Substitutions in a nanobody against signal recognition particle 19 kDa protein

The target is the signal recognition particle 19 kDa protein of Mesangiospermae: MNGEVPNIKKWVVFYPVYINSKKTVAEGRRISLAKACENPTCVEIADCCNHLKVPNAIEIDKAYPRDFMQRGRVRVQLKKEDGTLWNPAISSRKQLMLQVAELVPRHPGRTKKQEAPSTSSAAAGSSKPGKGGRKKR

The starting nanobody, numbered sequentially like the target, is: EVQLVESGGGLVQPGGSLTLSCAASGFTISDYNMAWYRQAPGKKRELVAFINVDGIPSYMDSVKGRFTISRDNAKNSVYLQMNSLRAEDTAVYYCAALRIGPNGLSWGQGTLVTVSS

Backbone model:
């Protein structure tokens, strides 16, 4: 976008549909259903990449070619400029997809109200004032 | 305690500019992807701009060329420069820090941006 953006066009493309258990292989899923996760978002995928120490960038509105309703993709750099891996356990997009798919269900936004030691509010950004401790909303 | 405090919102005419700021405390933003979301009345919160740990930005199509996200890890702050504002940009803008792990997603209270003549 601006002149400071590194050239990520050579980075590997990771569409959320690749690991989405709610999509079929014909719709774009590229891992087995048993290993897939439900409706992953680009933000979740990018955060999983940070956890795995893999450089990443989101392209917010880039649609999956076969379905314009599937918006967003993640660019990931598997190898450094010298050809060595950022994460030795991840040498291919397939390996990254499998690791990310395992991590996404553990993302804080999916684990209901985990009382994190850091005192972060799991309800930040969404919940009704009376949600905590209520048996109904 | 982890906190994100947004500021810089206000009332502005179409074509105007605002700079939003997000000050983080209780953690260091250098390890986090940071983002700005916005929520207009009656709409779902949407991702507007994202900046990864290495400073690589990304924008939704409707704001490309008008908005610039930046981070200043030394000041523990994230910014959103908004130019050429339009009525459709009216929303509450939220800063977010995202990380897998026990330190989860954090949101600020938001800052209201109103674009109206």
């Amino acid at each position: 976008m601006n002149g400071e953006v590194p050239n990520i066009k050579k980075w590997v493309v990771f569409y959320p549909v690749y690991i989405n258990s709610k999509k079929t292989v014909a719709e774009g899923r590229r891992i087995s259903l048993a290993k897939a996760c439900e409706n992953p978002t680009c933000v979740e995928i990018a955060d999983c990449c940070n956890h795995l120490k893999v450089p990443n960038a989101i392209e917010i509105d880039k649609a999956y070619p076969r379905d314009f309703m599937q918006r967003g993709r993640v660019r990931v750099q598997l190898k450094k400029e010298d050809g060595t891996l950022w994460n030795p356990a991840i040498s291919s997009r397939k390996q990254l997809m499998l690791q990310v798919a395992e991590l996404v269900p553990r993302h804080p936004g999916r684990t209901k109200k985990q009382e994190a030691p850091s005192t972060s509010s799991a309800a930040a950004g969404s919940s009704k004032p009376g949600k905590g401790g209520r048996k109904k909303r | 305690e982890v906190q994100l405090v947004e500021s810089g919102g206000g009332l502005v005419q179409p074509g105007g500019s605002l700079t939003l700021s997000c000050a983080a405390s209780g953690f260091t933003i250098s390890d986090y992807n940071m983002a700005w979301y916005r929520q207009a009345p009656g709409k779902k919160r949407e991702l507007v701009a994202f900046i990864n740990v290495d400073g690589i930005p990304s924008y939704m199509d409707s704001v490309k060329g008008r908005f610039t996200i930046s981070r200043d890890n030394a000041k523990n702050s994230v910014y959103l420069q908004m130019n050429s504002l339009r009525a459709e940009d009216t929303a509450v803008y939220y800063c977010a820090a995202l990380r897998i792990g026990p330190n989860g997603l954090s949101w600020g209270q938001g800052t209201l941006v109103t674009v109206s003549s």

All structures and binding outcomes here are computed predictions, and none comes from an experiment.

1. The first variant makes two substitutions in the binder's CDR3, I100Y and N103G. I100 rests against target D47, C48, H51 and H107, while N103 has no lasting contact. Together they are predicted to leave the nanobody binding far more tightly, and this becomes the current lead. Y100 keeps those neighbors, reaches target L103 and R106, and hydrogen-bonds to the L103 backbone. The pose shifts, and binder F50 trades target A46 for V43. A longer, uncharged side chain plausibly fills this site better, although G103, also without lasting contact, may share the credit.

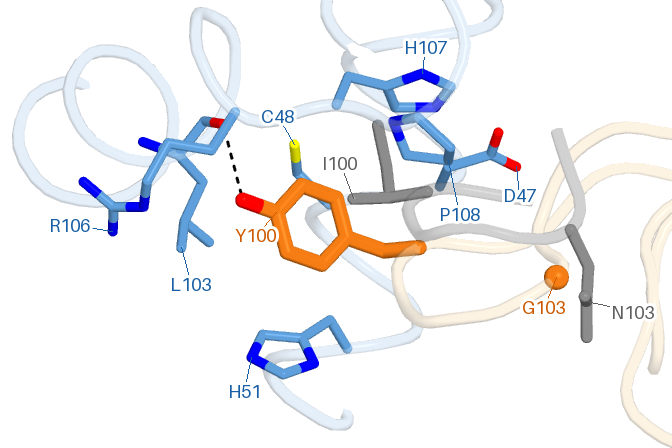
I100Y and N103G, with old side chains gray, new ones orange, and target residues including D47, H51, L103 and H107 blue. Dashes in these pictures mark polar contacts in a single prediction; the text goes by what most predictions agree on, which may be fewer bonds.

2. I56L alters a CDR2 residue that lies against target P6 and A57. In the prediction it hurts binding, so I56 stays. Leucine keeps both contacts and adds target V5 in a shifted pose. The contacts do not explain the loss, though isoleucine's branching near the backbone may fit better.

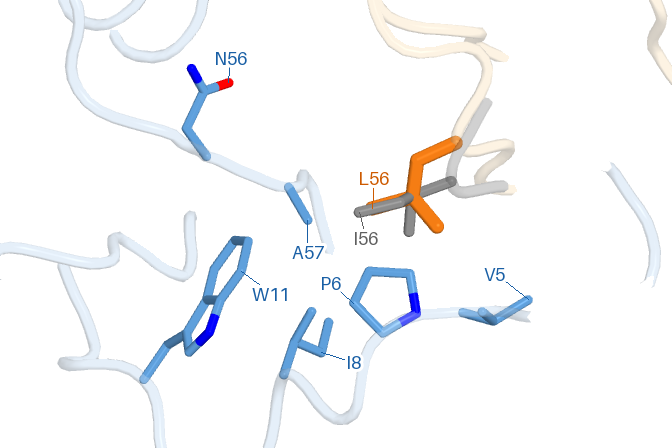
I56L beside target V5, P6 and A57.

3. R99Y and Y100R come next. Binder R99 grazes target D47 and P108, while Y100 occupies the site around target H51 and L103. This variant is expected to bind far less tightly than the current lead and is dropped. Y99 meets target D47 and H107, but R100 finds no stable partner, and binder N33 loses its hydrogen bonds to target D47 and N50 as the pose moves. A charge probably suits the tyrosine's site poorly, though either substitution could contribute.

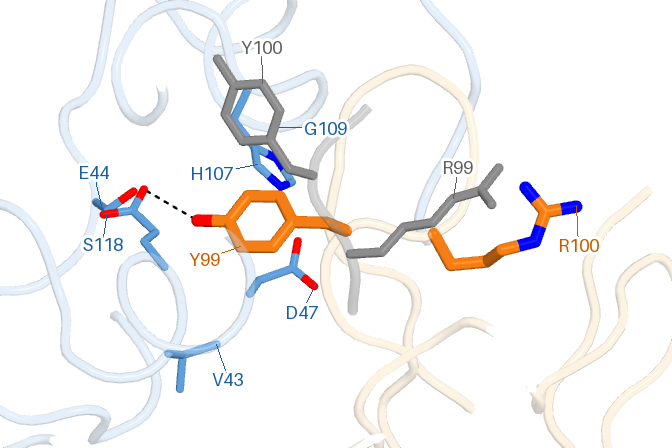
R99Y and Y100R near target V43, D47 and H107, with the old binder laid onto the new pose.

4. Y59I in CDR2 is paired with R99W. Binder Y59 only brushes target I60, as R99 does target D47 and P108. Relative to the current lead, predicted binding deteriorates sharply, and neither is kept. Both new residues remain marginal, but the pose changes: binder N33 loses its hydrogen bonds and Y100 loses target D47. The harm seems indirect and cannot be assigned to either substitution alone.

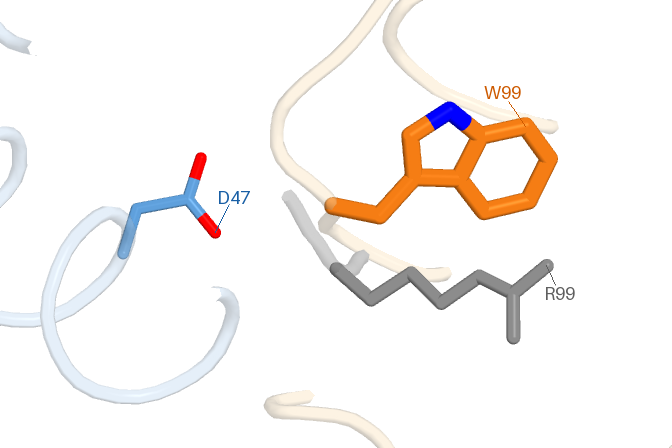
R99W beside target D47.

5. Y59L and Y100K replace the tyrosine that skims target I60 and the one seated against target H51 and L103. With this pair, the modelled interaction is severely undermined, so the lead stands. L59 stays peripheral, K100 makes only glancing contact with target D47 and H51, and binder N33 loses its bond to target N50. Lysine's charge is costly to bury, which may explain its withdrawal, but its effect is not isolated.

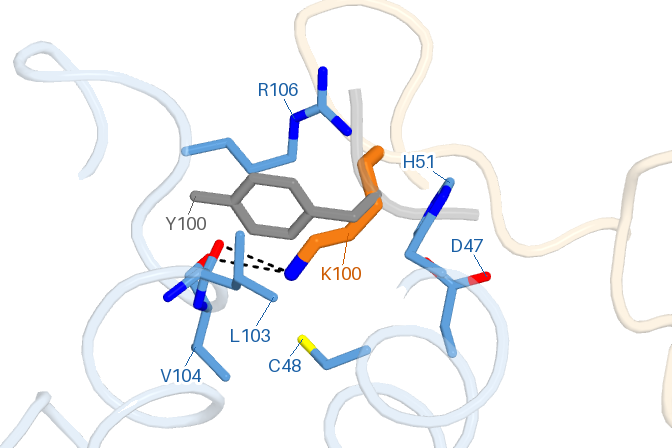
Y100K near target D47, H51 and L103, with the old binder laid onto the new pose.

6. L98F changes a CDR3 residue in faint contact with target V43 and D47. It is predicted to leave the nanobody binding more tightly and joins the current lead. With the pose adjusted, F98 sits firmly against target V43. The larger ring likely closes a gap to this nonpolar helix residue.

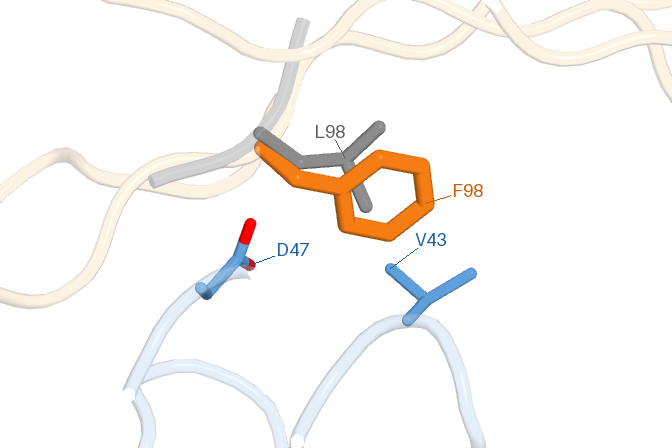
L98F beside target V43 and D47.

7. L105V shortens a CDR3 side chain that leans on target P108. When binding is computed, the substitution helps, and it is carried forward. Valine touches the same proline in a shifted pose, so the contacts offer no clear explanation. A smaller, less flexible side chain may simply settle there more easily.

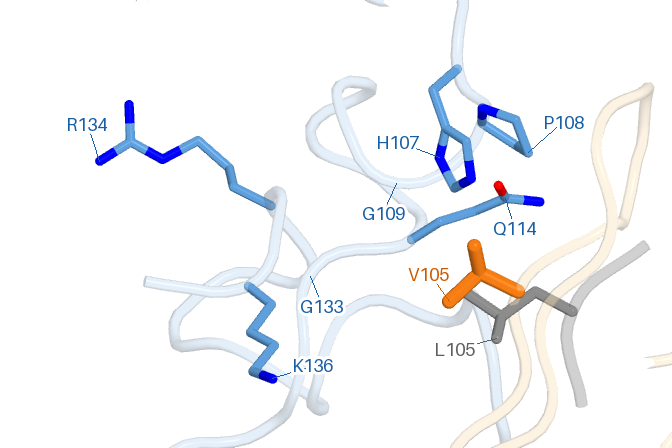
L105V near target H107, P108 and G109.

8. Y59V removes the binder ring that brushes target I60. The variant is expected to bind about as well as the current lead, which is retained. Valine is just as loosely associated with I60, suggesting that the ring contributes little to the interface.

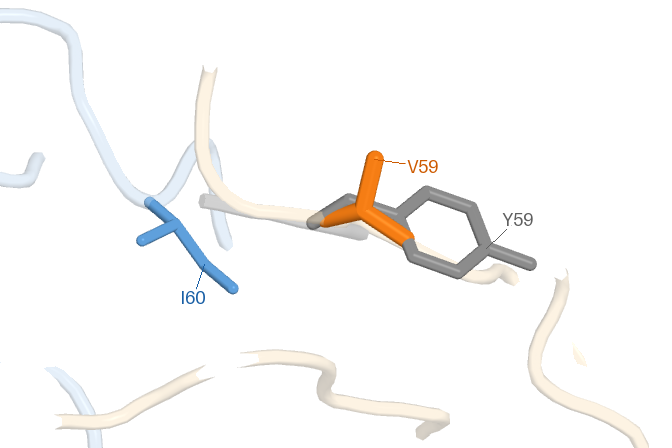
Y59V beside target I60.

9. G101L adds a side chain where CDR3 passes lightly by target P108. Relative to the current lead, predicted binding is essentially unchanged, and glycine stays. L101 lies against target H51 in an altered pose. Any benefit from that contact may be offset by losing glycine's backbone freedom.

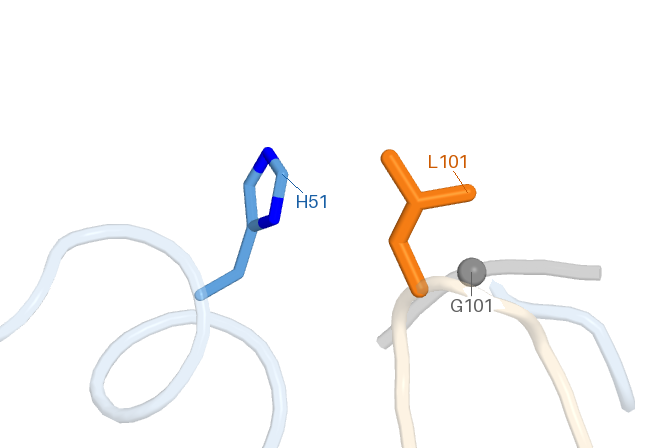
G101L beside target H51.

10. Y59F takes the hydroxyl off the binder tyrosine near target I60. The modelled interaction is largely undisturbed, and the substitution is not adopted. F59 still only skims I60, while a shift brings binder framework residue Y94 against target P117 to no evident benefit. The hydroxyl appears dispensable.

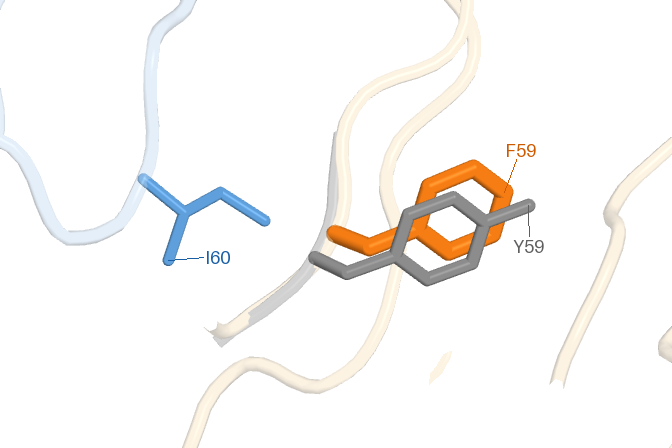
Y59F beside target I60.

11. Y100M replaces the ring that contacts target D47, C48, H51, L103, R106 and H107. The prediction has the nanobody binding about as tightly as before, and the lead keeps Y100. Methionine gives up target R106 and the hydrogen bond to L103 but retains the other packing. Filling the site with a long, uncharged side chain thus seems to matter more than aromaticity or that bond.

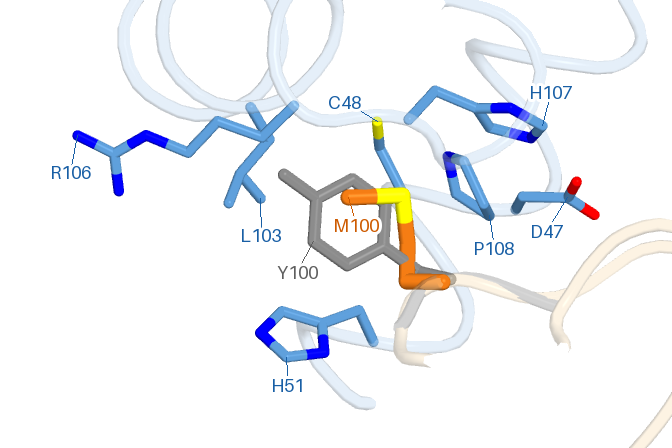
Y100M among target D47, C48, H51, L103 and H107.

12. F98Y and Y100L alter the binder rings that rest on target V43 and in the H51 site, respectively. In the computed result they hurt binding badly, and both are discarded. Y98 keeps target V43 and adds D47 and H107. L100 holds target H51, L103 and H107 but loses D47, C48, R106 and the backbone bond. An underfilled site is one possible cause, and an awkwardly placed hydroxyl on Y98 is another.

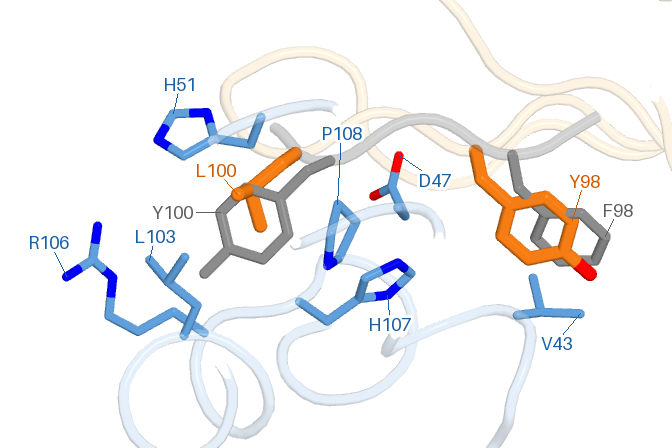
F98Y and Y100L near target V43, D47, H51 and H107.

13. N33V in CDR1 accompanies R99H. Binder N33 hydrogen-bonds to target D47 and N50, whereas R99 only grazes target D47, H107 and P108. This variant is expected to bind far less tightly than the current lead and is set aside. It cannot be placed reliably on the target, so its contacts are unknown. Valine cannot make asparagine's side-chain hydrogen bonds, a plausible cause, although H99 may also matter.

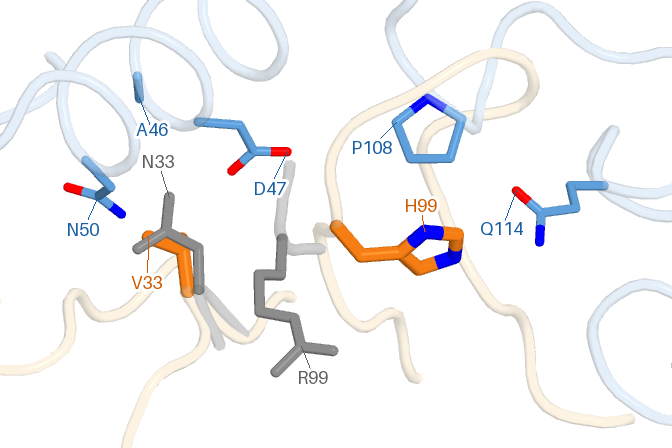
N33V and R99H laid onto the earlier design's pose, near target D47, N50 and P108.

14. S58L changes a CDR2 serine that hydrogen-bonds to the backbone of target I58 and touches I60. Against the current lead, predicted binding deteriorates greatly, so serine stays. No trustworthy bound arrangement emerges. Leucine is probably too bulky for such a close approach to the target's strand, and it has no polar group to offer.

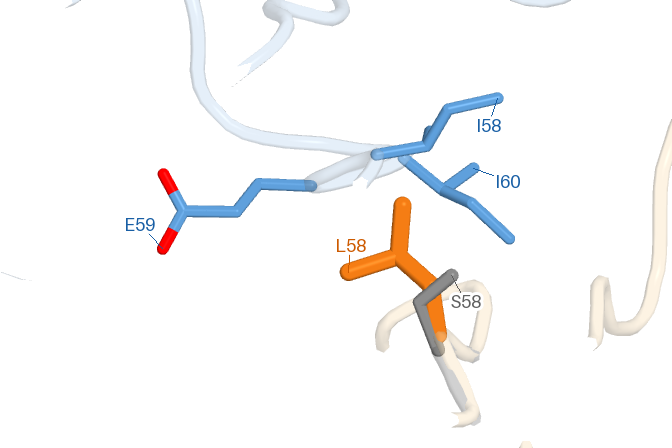
S58L laid onto the earlier design's pose, near target I58, E59 and I60.

15. S106V affects a CDR3 residue with no persistent target contact. The substitution leaves the computed interaction much as it was and is not retained. Valine finds no lasting partner either, which likely explains the indifference.

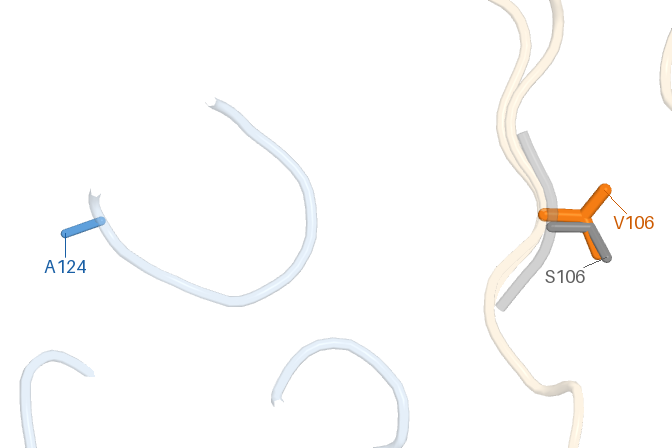
S106V with target A124.

16. Y100L now comes alone, replacing the tyrosine that spans the site from target D47 to H107. It is predicted to leave the nanobody binding less tightly, so Y100 remains. Leucine again misses target D47, C48, R106 and the backbone bond, and binder I56 loses target A57. It apparently lacks the reach of tyrosine or methionine. The loss is milder than in variant 12, suggesting that F98Y added to the damage there.

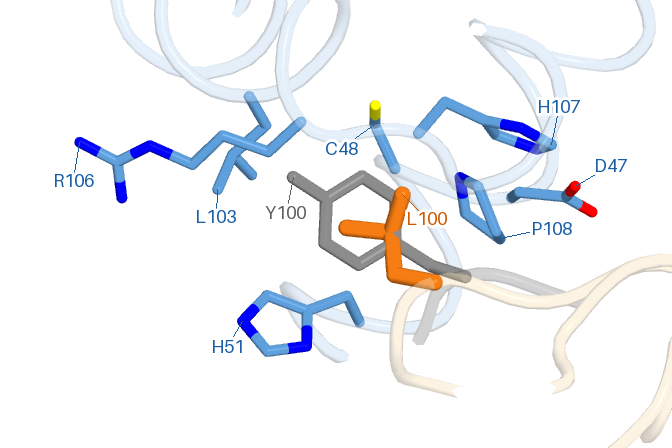
Y100L among target D47, C48, H51, L103 and H107.

The best design carries I100Y, N103G, L98F and L105V, and is predicted to bind far better than the start, with a confidently modelled interface: EVQLVESGGGLVQPGGSLTLSCAASGFTISDYNMAWYRQAPGKKRELVAFINVDGIPSYMDSVKGRFTISRDNAKNSVYLQMNSLRAEDTAVYYCAAFRYGPGGVSWGQGTLVTVSS

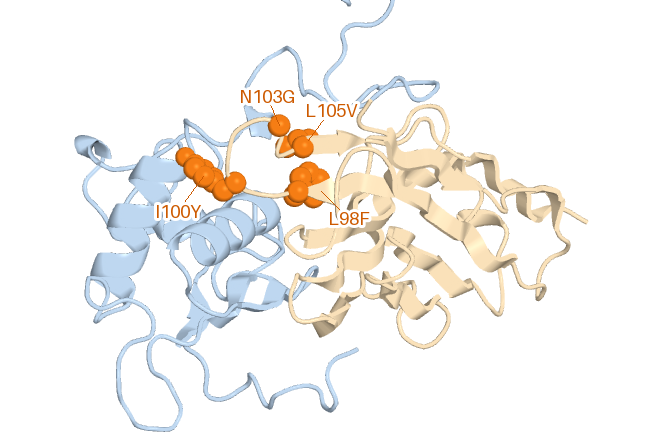
The final complex, with the target pale blue, the binder pale orange, and side chains that differ from the start as orange spheres.

Against this target, the predictions favor a long, uncharged side chain at binder position 100, reaching target D47 and C48 as well as H51, L103 and H107. Tyrosine and methionine serve about equally, leucine falls short, and both variants with a positive charge there fare badly, though each has a second substitution. Nearby, the predictions prefer phenylalanine at binder 98 against target V43 and valine at binder 105 against target P108.

They also favor keeping the binder's small polar anchors, N33 bonded to target D47 and N50, and S58 bonded to the target I58 backbone, along with isoleucine at 56 against target P6 and A57. Binder L47, F50, N52 and D61 complete the interface, but their preferences are untested.

The changes the predictions discourage are bulk at binder 58, a shorter side chain at 100, and combinations that break N33's hydrogen bonds. Replacing binder R99 deserves caution, since every such variant is predicted to bind far worse, although none isolates it. The single substitutions at peripheral binder positions 59, 101 and 106 make little predicted difference, even when they add a contact.